# Substitutions in a nanobody against a TnsA domain protein

The target is a TnsA endonuclease N-terminal domain-containing protein from Vibrionaceae.

Target sequence: MYVRNLRKPSANKNVYKFVSAKNGCTIMCESSLEYDCCYHLEYSDDVVSYCSQPKGYKYTFNGVSHSYTPDFYVVYRDGSTGFIEVKPLKMTFEPGFKEIFRCMQAEAHNLNTQLILVTDRQIRNGIYLENLKLVNRYSGCIENTCLVEKVWFMLNQYVSVCVKQLSQALNISVGDVLATVFRLVSLGRAKTKLDMKIDESTLISVA

Starting nanobody, numbered sequentially: QVQLVESGGGLVQPGRSLRLSCAASGYPLFLFAMAWYRQAPGKQRELVASISSGGSSDYADSVKGRFTISRDNGKNTVYLQMNSLKPEDTAVYYCNVRNSDYWGQGTQVTVSS

Backbone model:
């Protein structure tokens, strides 16, 4: 009937911690799906900052006022903002959900922002999320600064170059090239297709 | 994989309108800036309009005032409303995730009397 308070403190707290370079802090998440969403927020060029468990707002449904806390608050590069609700897709089919969510969205609009529903279909999108996790794994690596600059210099000499060509030209293993490429992608200095398996044939270019 | 599917193209008379749609699947495109490009026969692909994640839009001079880009983040869809169409607007229109190699396959728009 009514959508539950979407912010739900529970006796069974699962706390997932995402260390965010973008925000300079650790983002505390209440579910693994929210945690996985952080990878998308962290590596989106249009997202300047985000936080979890933002200050919520009240909305009216059938004449009754309800409190609501979204899962994330996001600041975009153009200065606009938005709230995100993260929910498994199957839960959005519960009776009454869409009616109540529209009321929540209408109130976000009245506050000069937006509310966006994001589901596991968008977050757990296979190889793309896996590649973001690899990018994140190498984001804190400070080793081999010289190799990072050598690879980056080579990327500047060509429109694009595959991992195998980099390995051969620099006489280093494919594994070391891949680690370096992921580091460069995490820094925003290189780009590649993240929706495909990344291997020795993958094309890399300057961002 | 990311898939971008354009629709809404067709043959129309000058002065009429069309609305193009670009439906995305595979991840949350609302976190990315999106664009429409077009390519007329024998010409280079050109930027028509772009829209940021937050809804801020920009247009090529040749379409400013006639075309409107918009997005429905809940539907993972970007639109191009094309009003007052001219024969010069005849092209294949492509949806693109800005600063990426993610492109749709295109939809044909033909404006002729």
């Amino acid at each position: 009937m009514y959508v539950r308070n979407l912010r739900k403190p529970s006796a069974n707290k699962n706390v997932y911690k995402f260390v965010s370079a973008k925000n300079g802090c650790t983002i505390m998440c209440e579910s693994s799906l929210e945690y996985d969403c952080c990878y998308h927020l962290e590596y989106s060029d249009d997202v300047v900052s985000y936080c979890s468990q933002p200050k919520g707002y009240k909305y009216t449904f059938n004449g009754v006022s309800h409190s609501y806390t979204p899962d994330f608050y996001v600041v975009y590069r153009d200065g606009s903002t938005g709230f995100i609700e993260v929910k498994p897709l199957k839960m959005t089919f519960e009776p009454g959900f869409k009616e109540i969510f529209r009321c929540m969205q209408a109130e976000a609009h009245n506050l000069n922002t937006q509310l966006i529903l994001v589901t596991d279909r968008q977050i757990r999108n296979g190889i793309y999320l896996e590649n973001l996790k690899l990018v994140n794994r190498y984001s804190g690596c400070i080793e081999n600064t010289c190799l990072v600059e050598k690879v980056w210099f080579m990327l500047n000499q060509y429109v694009s170059v595959c991992v195998k060509q980099l390995s051969q030209a620099l006489n280093i293993s494919v594994g070391d090239v891949l680690a370096t490429v992921f580091r460069l992608v995490s820094l925003g200095r290189a780009k590649t297709k993240l929706d495909m398996k990344i291997d020795e044939s993958t094309l890399i270019s300057v961002a | 994989q990311v898939q971008l599917v354009e629709s809404g193209g067709g043959l129309v008379q000058p002065g009429r309108s069309l609305r193009l749609s670009c439906a995305a699947s595979g991840y949350p495109l609302f976190l990315f800036a999106m664009a429409w490009y077009r390519q007329a026969p024998g010409k280079q692909r050109e930027l028509v309009a772009s829209i940021s994640s937050g809804g801020s839009s920009d247009y090529a001079d040749s379409v400013k005032g006639r075309f409107t880009i918009s997005r429905d983040n809940g539907k993972n869809t970007v639109y191009l409303q094309m009003n007052s169409l001219k024969p010069e607007d005849t092209a294949v229109y492509y949806c693109n995730v800005r600063n990426s190699d993610y492109w749709g396959q295109g939809t044909q728009v033909t404006v002729s009397s």

Every structure and binding outcome described here is computed rather than measured.

## Round 1: F30L

F30L shrinks a CDR1 residue that rests against target I84 and V118. The substitution is predicted to be strongly unfavorable for binding, so the starting design remains the baseline. The variant cannot be placed reliably, suggesting that leucine covers this hydrophobic patch less well than an aromatic ring.

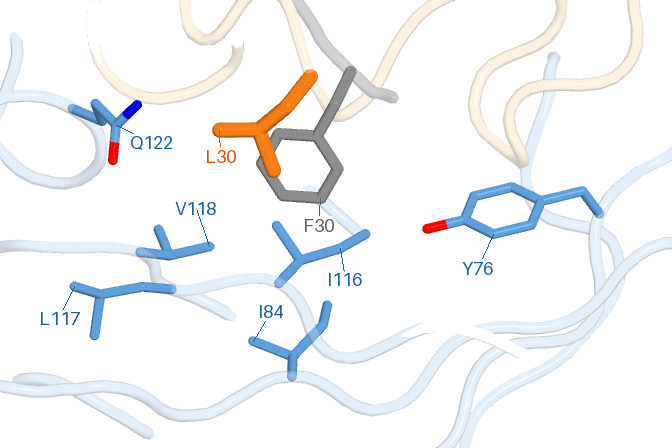
F30L is shown with the old side chain in gray, the new one in orange and target residues, including I84, I116 and V118, in blue. The close-ups each come from a single predicted structure, whose polar contacts are dashed; a bond that most other predictions lack is treated as absent in the text.

## Round 2: S52D

In CDR2, S52 forms a hydrogen bond with target D78. Think of S52D as a large downgrade to predicted binding; it is discarded. No dependable binding mode emerges, plausibly because the new carboxylate and D78 repel each other.

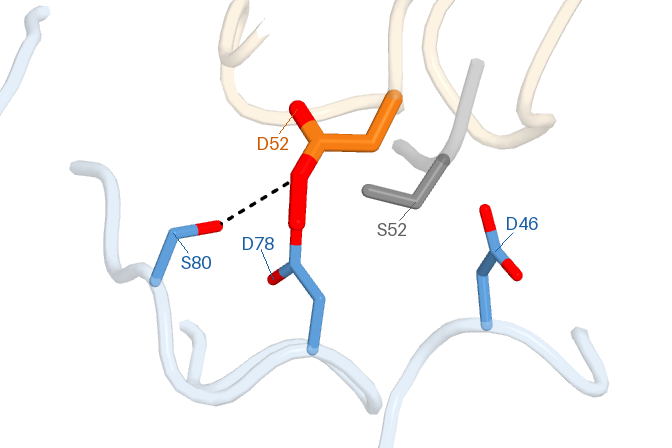
S52D is shown with target D46, D78 and S80.

## Round 3: S56H

S56H enlarges a CDR2 residue that only grazes target D78. Predicted affinity is essentially flat, and the baseline stands. Histidine stays just as peripheral, which may explain the tolerance, although the backbone of binder G54 gains a hydrogen bond to target S80.

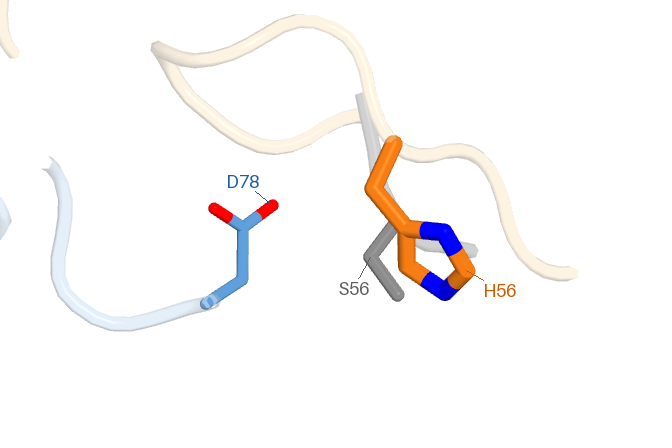
S56H is shown with target D78.

## Round 4: S52T, G54M and Y102L

Binder S52 bonds to target D78, while G54 lies at the fringe of target Y76, D78 and S80. In CDR3, Y102 contacts target K193 and D195, hydrogen bonding to the latter. Together, S52T, G54M and Y102L are highly unfavorable for modelled binding and are dropped. The complex has no reliable arrangement. Methionine may crowd the space beside the former glycine, but the effects cannot be separated.

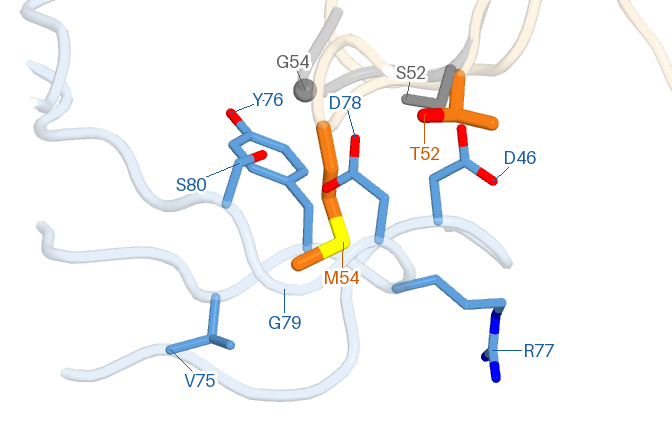
G54M and S52T are laid onto the earlier design's pose near target Y76, D78 and S80.

## Round 5: S53P

S53 in CDR2 sits against target D46 and Y76 and hydrogen bonds to D46. S53P amounts to an upgrade to predicted binding and becomes the baseline. Proline gives up the hydrogen bond but keeps both neighbors. Its ring may fit well against the tyrosine or steady the loop.

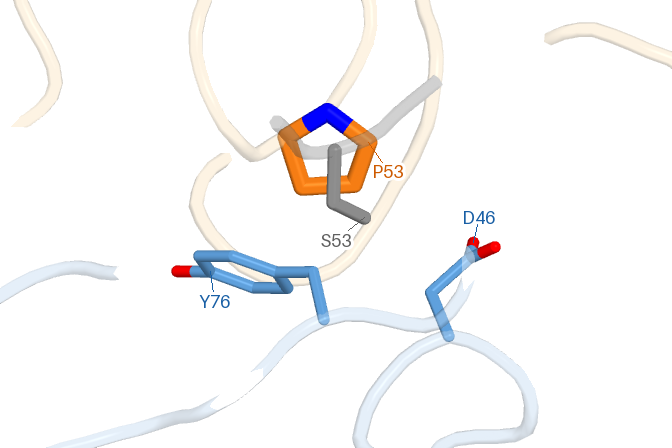
S53P is shown with target D46 and Y76.

## Round 6: L31F

L31F replaces a CDR1 leucine that touches target H40, L41 and S44 and bonds to S44 through its backbone. Computed affinity holds about level, so leucine stays. Phenylalanine keeps the backbone bond and reaches target C37 and I84. However, binder F30 trades target I84 for Q122, and binder Y102 loses its bond to target D195, so gains and losses may cancel.

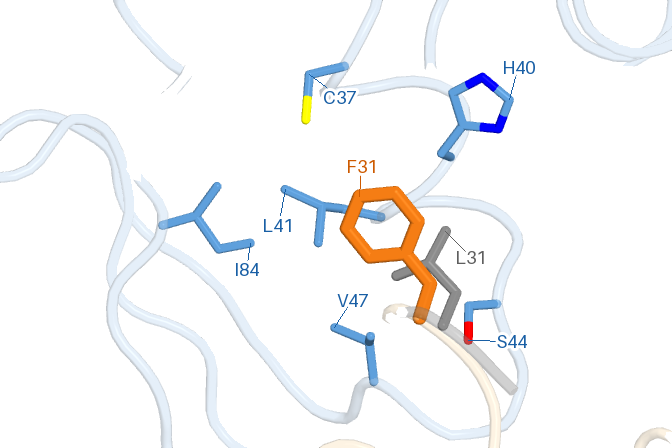
L31F is shown with target C37, H40, L41, S44 and I84.

## Round 7: L31P, F32K and Y102F

Binder L31 contacts target H40, L41 and S44, its neighbor F32 skims target D46 and Y128, and binder Y102 engages target K193 and D195. The combination of L31P, F32K and Y102F is strongly favorable for predicted binding, and all three enter the baseline.

P31 retains the backbone bond to target S44, K32 lies loosely beside the acidic target residues D45 and D46, and F102 touches target D195 without a hydrogen bond. Binder F30 adds target C37 and H40, and the backbone of framework G74 bonds to target Q122. Proline may reshape CDR1 to seat F30 more fully while lysine complements the nearby charge, but this round isolates neither effect.

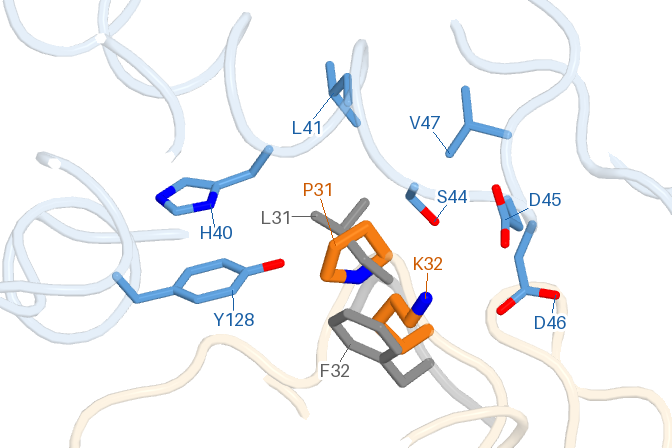
L31P and F32K are shown with target H40, S44, D45 and D46.

## Round 8: Y27F

Y27 in CDR1 leans on target Y128. Think of Y27F, which removes only a hydroxyl, as a major downgrade to expected binding; tyrosine is retained. The new ring scarcely reaches Y128. The hydroxyl may help position the ring, although no target hydrogen bond accounts for this.

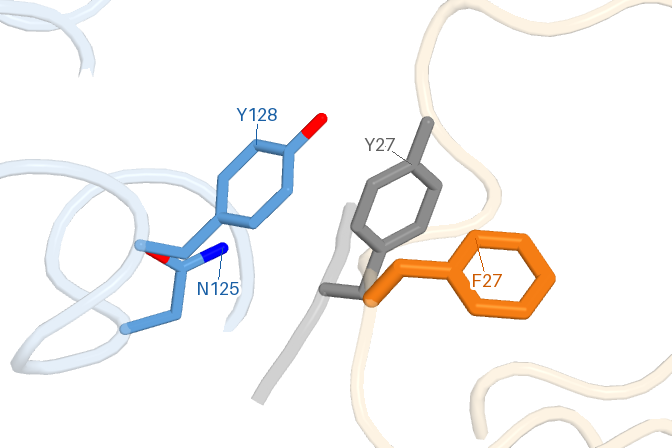
Y27F is shown with target N125 and Y128.

## Round 9: F30G, K32P and D101N

Binder F30 now contacts target C37, H40, I84, I116 and V118. Binder K32 brushes target S44, D45 and D46, and D101 in CDR3 has no steady partner. With F30G, K32P and D101N, predicted affinity is sharply down, and the set is rejected. The nanobody has no convincing placement. Losing the F30 ring is a likely contributor given round 1, though the other substitutions may also matter.

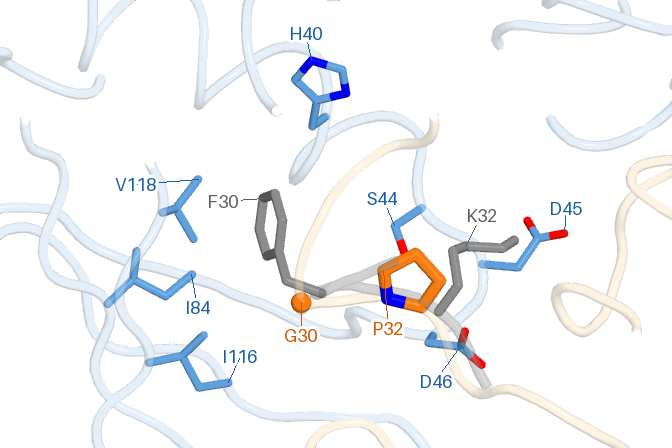
F30G and K32P are shown with target H40, D45, D46, I84 and V118.

## Round 10: F102Y

F102Y restores the original tyrosine where CDR3 meets target D195. The reversion is very unfavorable for computed binding, so phenylalanine stays. Tyrosine regains its hydrogen bond to D195, but binder P28 shifts from target H40 to N125, and binder P53 loses a backbone bond to target Q114. Binder F30 and P31 pick up target L41. The local bond apparently comes at the cost of a poorer fit elsewhere.

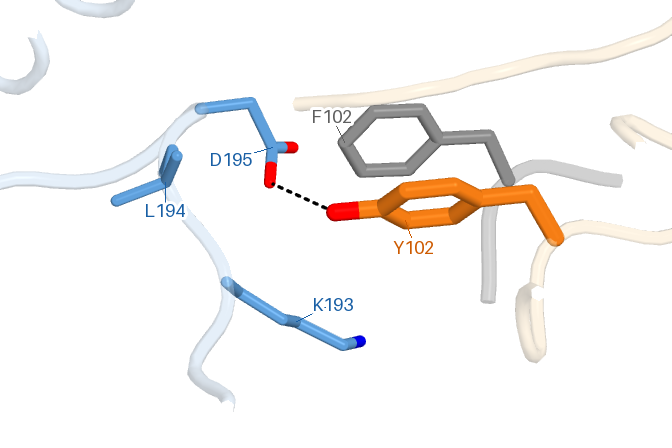
F102Y is shown with target K193, L194 and D195.

## Round 11: A33G

A33 in CDR1 bonds to target D46 through its backbone. A33G represents a large downgrade to predicted binding and is not kept. That bond survives, and binder F30 and P31 gain target L41 and V47, respectively, but binder G74 loses its bond to target Q122. Glycine may leave the loop too flexible.

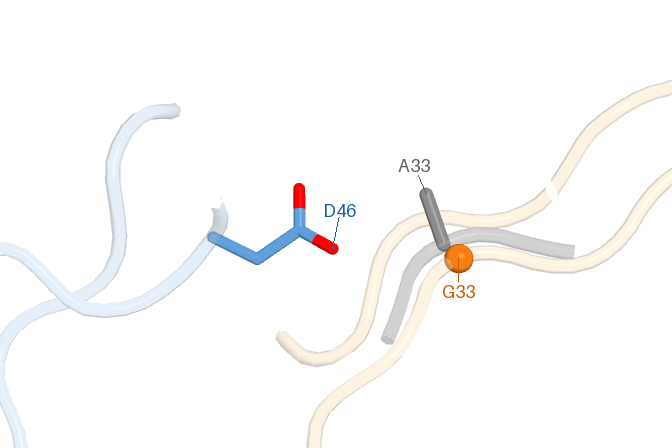
A33G is shown with target D46.

## Round 12: P53M

P53M replaces the CDR2 proline that contacts target D46 and Y76 and makes a backbone bond to target Q114. Modelled affinity falls steeply, and proline remains. Methionine adds target V47 but loses the Q114 bond. Binder P28 also leaves target H40, and binder F30 leaves target I84 and I116, suggesting that the longer side chain displaces CDR1.

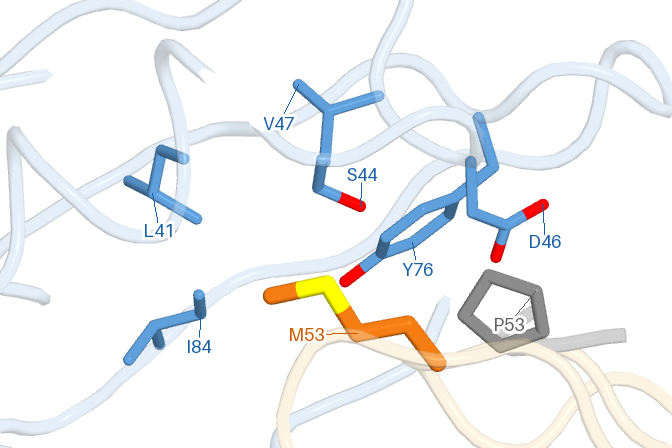
P53M is shown with target D46, V47, Y76 and I84.

## Round 13: S52A

S52A removes the CDR2 hydroxyl that bonds to target D78. It is predicted to be highly unfavorable for binding and is discarded. Alanine makes only glancing contact with target D78 and S80, and binder G74 loses its bond to target Q122. Binder Q1, P28 and F30 gain target M196, N125 and L41, respectively. A small nonpolar side chain may offer nothing in place of the serine bond, letting the nanobody shift.

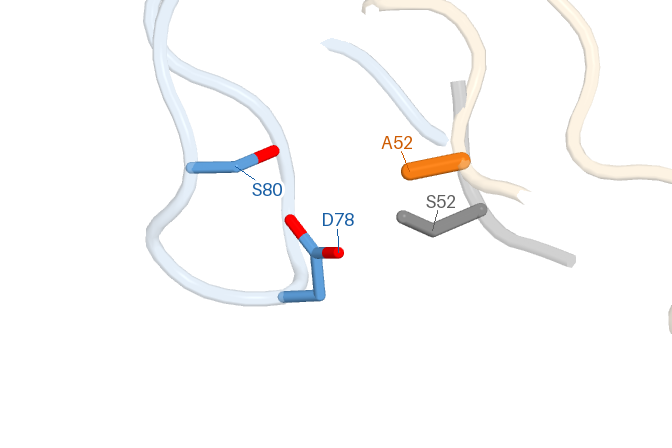
S52A is shown with target D78 and S80.

## Round 14: L29I

L29 in CDR1 has no persistent target contact. Think of L29I as an upgrade to computed binding; it joins the baseline. Isoleucine also stays clear of the target, but binder K32 gains a salt bridge to target D45. The benefit is probably indirect, with the β-branched side chain adjusting the shape of the loop.

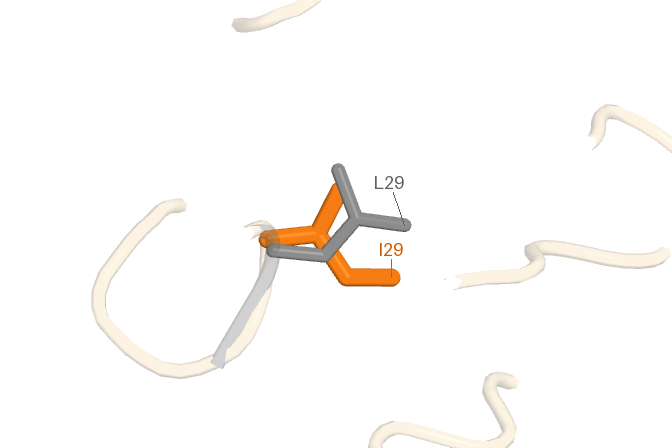
L29I is shown with no target residue close enough to draw.

## Round 15: P28H, P31N and F102K

Binder P28 lies against target H40, Q122 and Y128, binder P31 meets target H40 and S44, and binder F102 now only grazes target D195. With P28H, P31N and F102K, predicted affinity is far lower, and the baseline holds.

N31 bonds to the backbone of target H40, and binder K102 and D101 form salt bridges with target D195 and K193, respectively. However, H28 lacks the contact with target Y128, binder F30 loses target C37, and binder K32 loses its bridges to target D45 and D46. The new polar contacts seem unable to offset a disturbed CDR1.

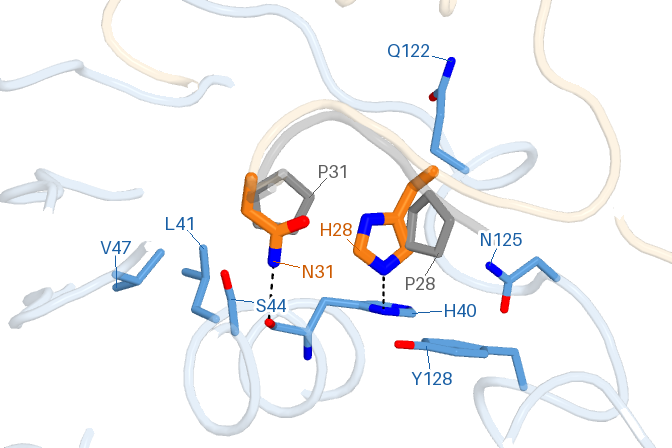
P31N and P28H are shown with target H40, S44, Q122 and Y128.

## Round 16: S52Y

S52Y puts an aromatic ring in place of the CDR2 serine bonded to target D78. It is roughly neutral for predicted binding, and serine is kept. Tyrosine loses the bond and hardly contacts D78. The bond therefore appears replaceable, though the contacts do not explain why tyrosine is tolerated and alanine is not.

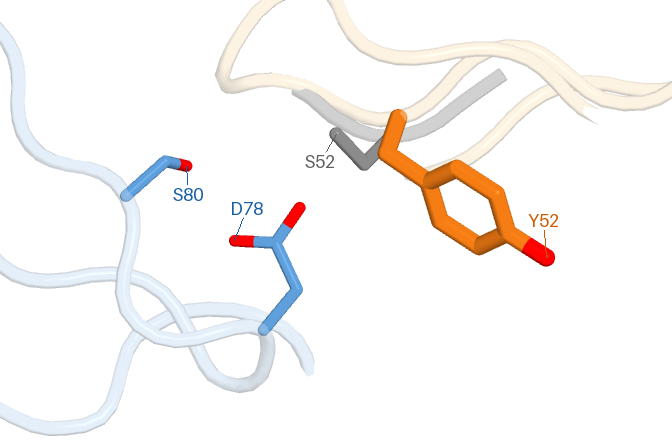
S52Y is shown with target D78 and S80.

## Round 17: P28I, P31L and P53A

These substitutions replace three binder prolines: P28 against target H40, Q122 and Y128, P31 against target H40 and S44, and P53 against target D46 and Y76. Together, P28I, P31L and P53A are a large downgrade to modelled binding and are dropped. I28 lacks the contact with target Y128, and A53 lacks the bond to target Q114. Binder F30 loses target C37 and H40, and binder Q1 loses a backbone bond to target D195. Looser loops are a plausible cause, with no single substitution identified as responsible.

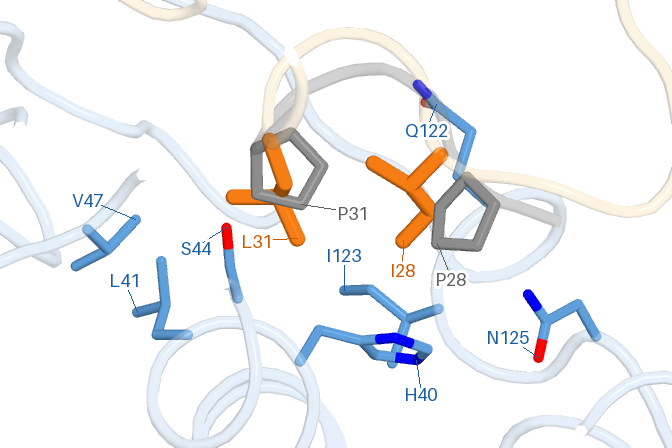
P31L and P28I are shown with target H40, S44 and Q122.

## Final design: L29I, P31, K32, P53 and F102

The best design carries L29I, L31P, F32K, S53P and Y102F, and is predicted to bind far better than the start, with a confidently modelled interface.

Final sequence: QVQLVESGGGLVQPGRSLRLSCAASGYPIFPKAMAWYRQAPGKQRELVASISPGGSSDYADSVKGRFTISRDNGKNTVYLQMNSLKPEDTAVYYCNVRNSDFWGQGTQVTVSS

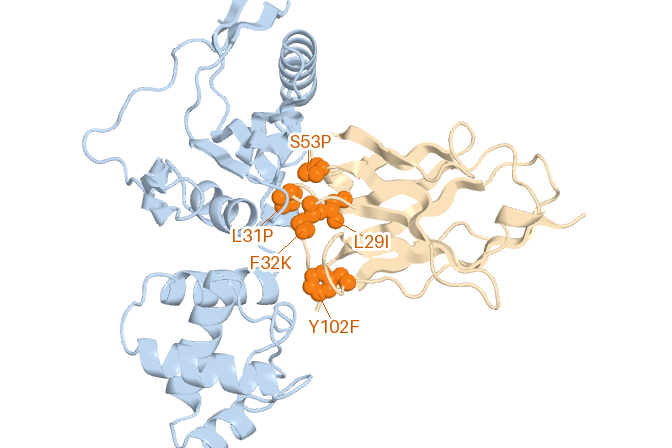
The final complex is shown with the target in pale blue, the binder in pale orange and side chains that differ from the start as orange spheres.

## What the target wants from a binder

The predictions favor an interface led by CDR1. Binder F30 supplies an aromatic ring for the largely hydrophobic surface of target C37, H40, I84, I116 and V118, while binder Y27 and P28 meet target Y128. Binder K32 pairs its positive charge with target D45 and D46, and the backbones of binder P31 and A33 bond to target S44 and D46. Isoleucine at binder position 29 appears to support this loop indirectly.

Elsewhere on the binder, the models prefer compact proline at 53 against target Y76, serine at 52 beside target D78 (with tyrosine tolerated), and phenylalanine over tyrosine at 102. They disfavor shrinking F30, removing the Y27 hydroxyl, glycine at 33, aspartate or alanine at 52, and methionine at 53. Extra hydrogen bonds or salt bridges are not expected to help when they come with a poorer fit of CDR1.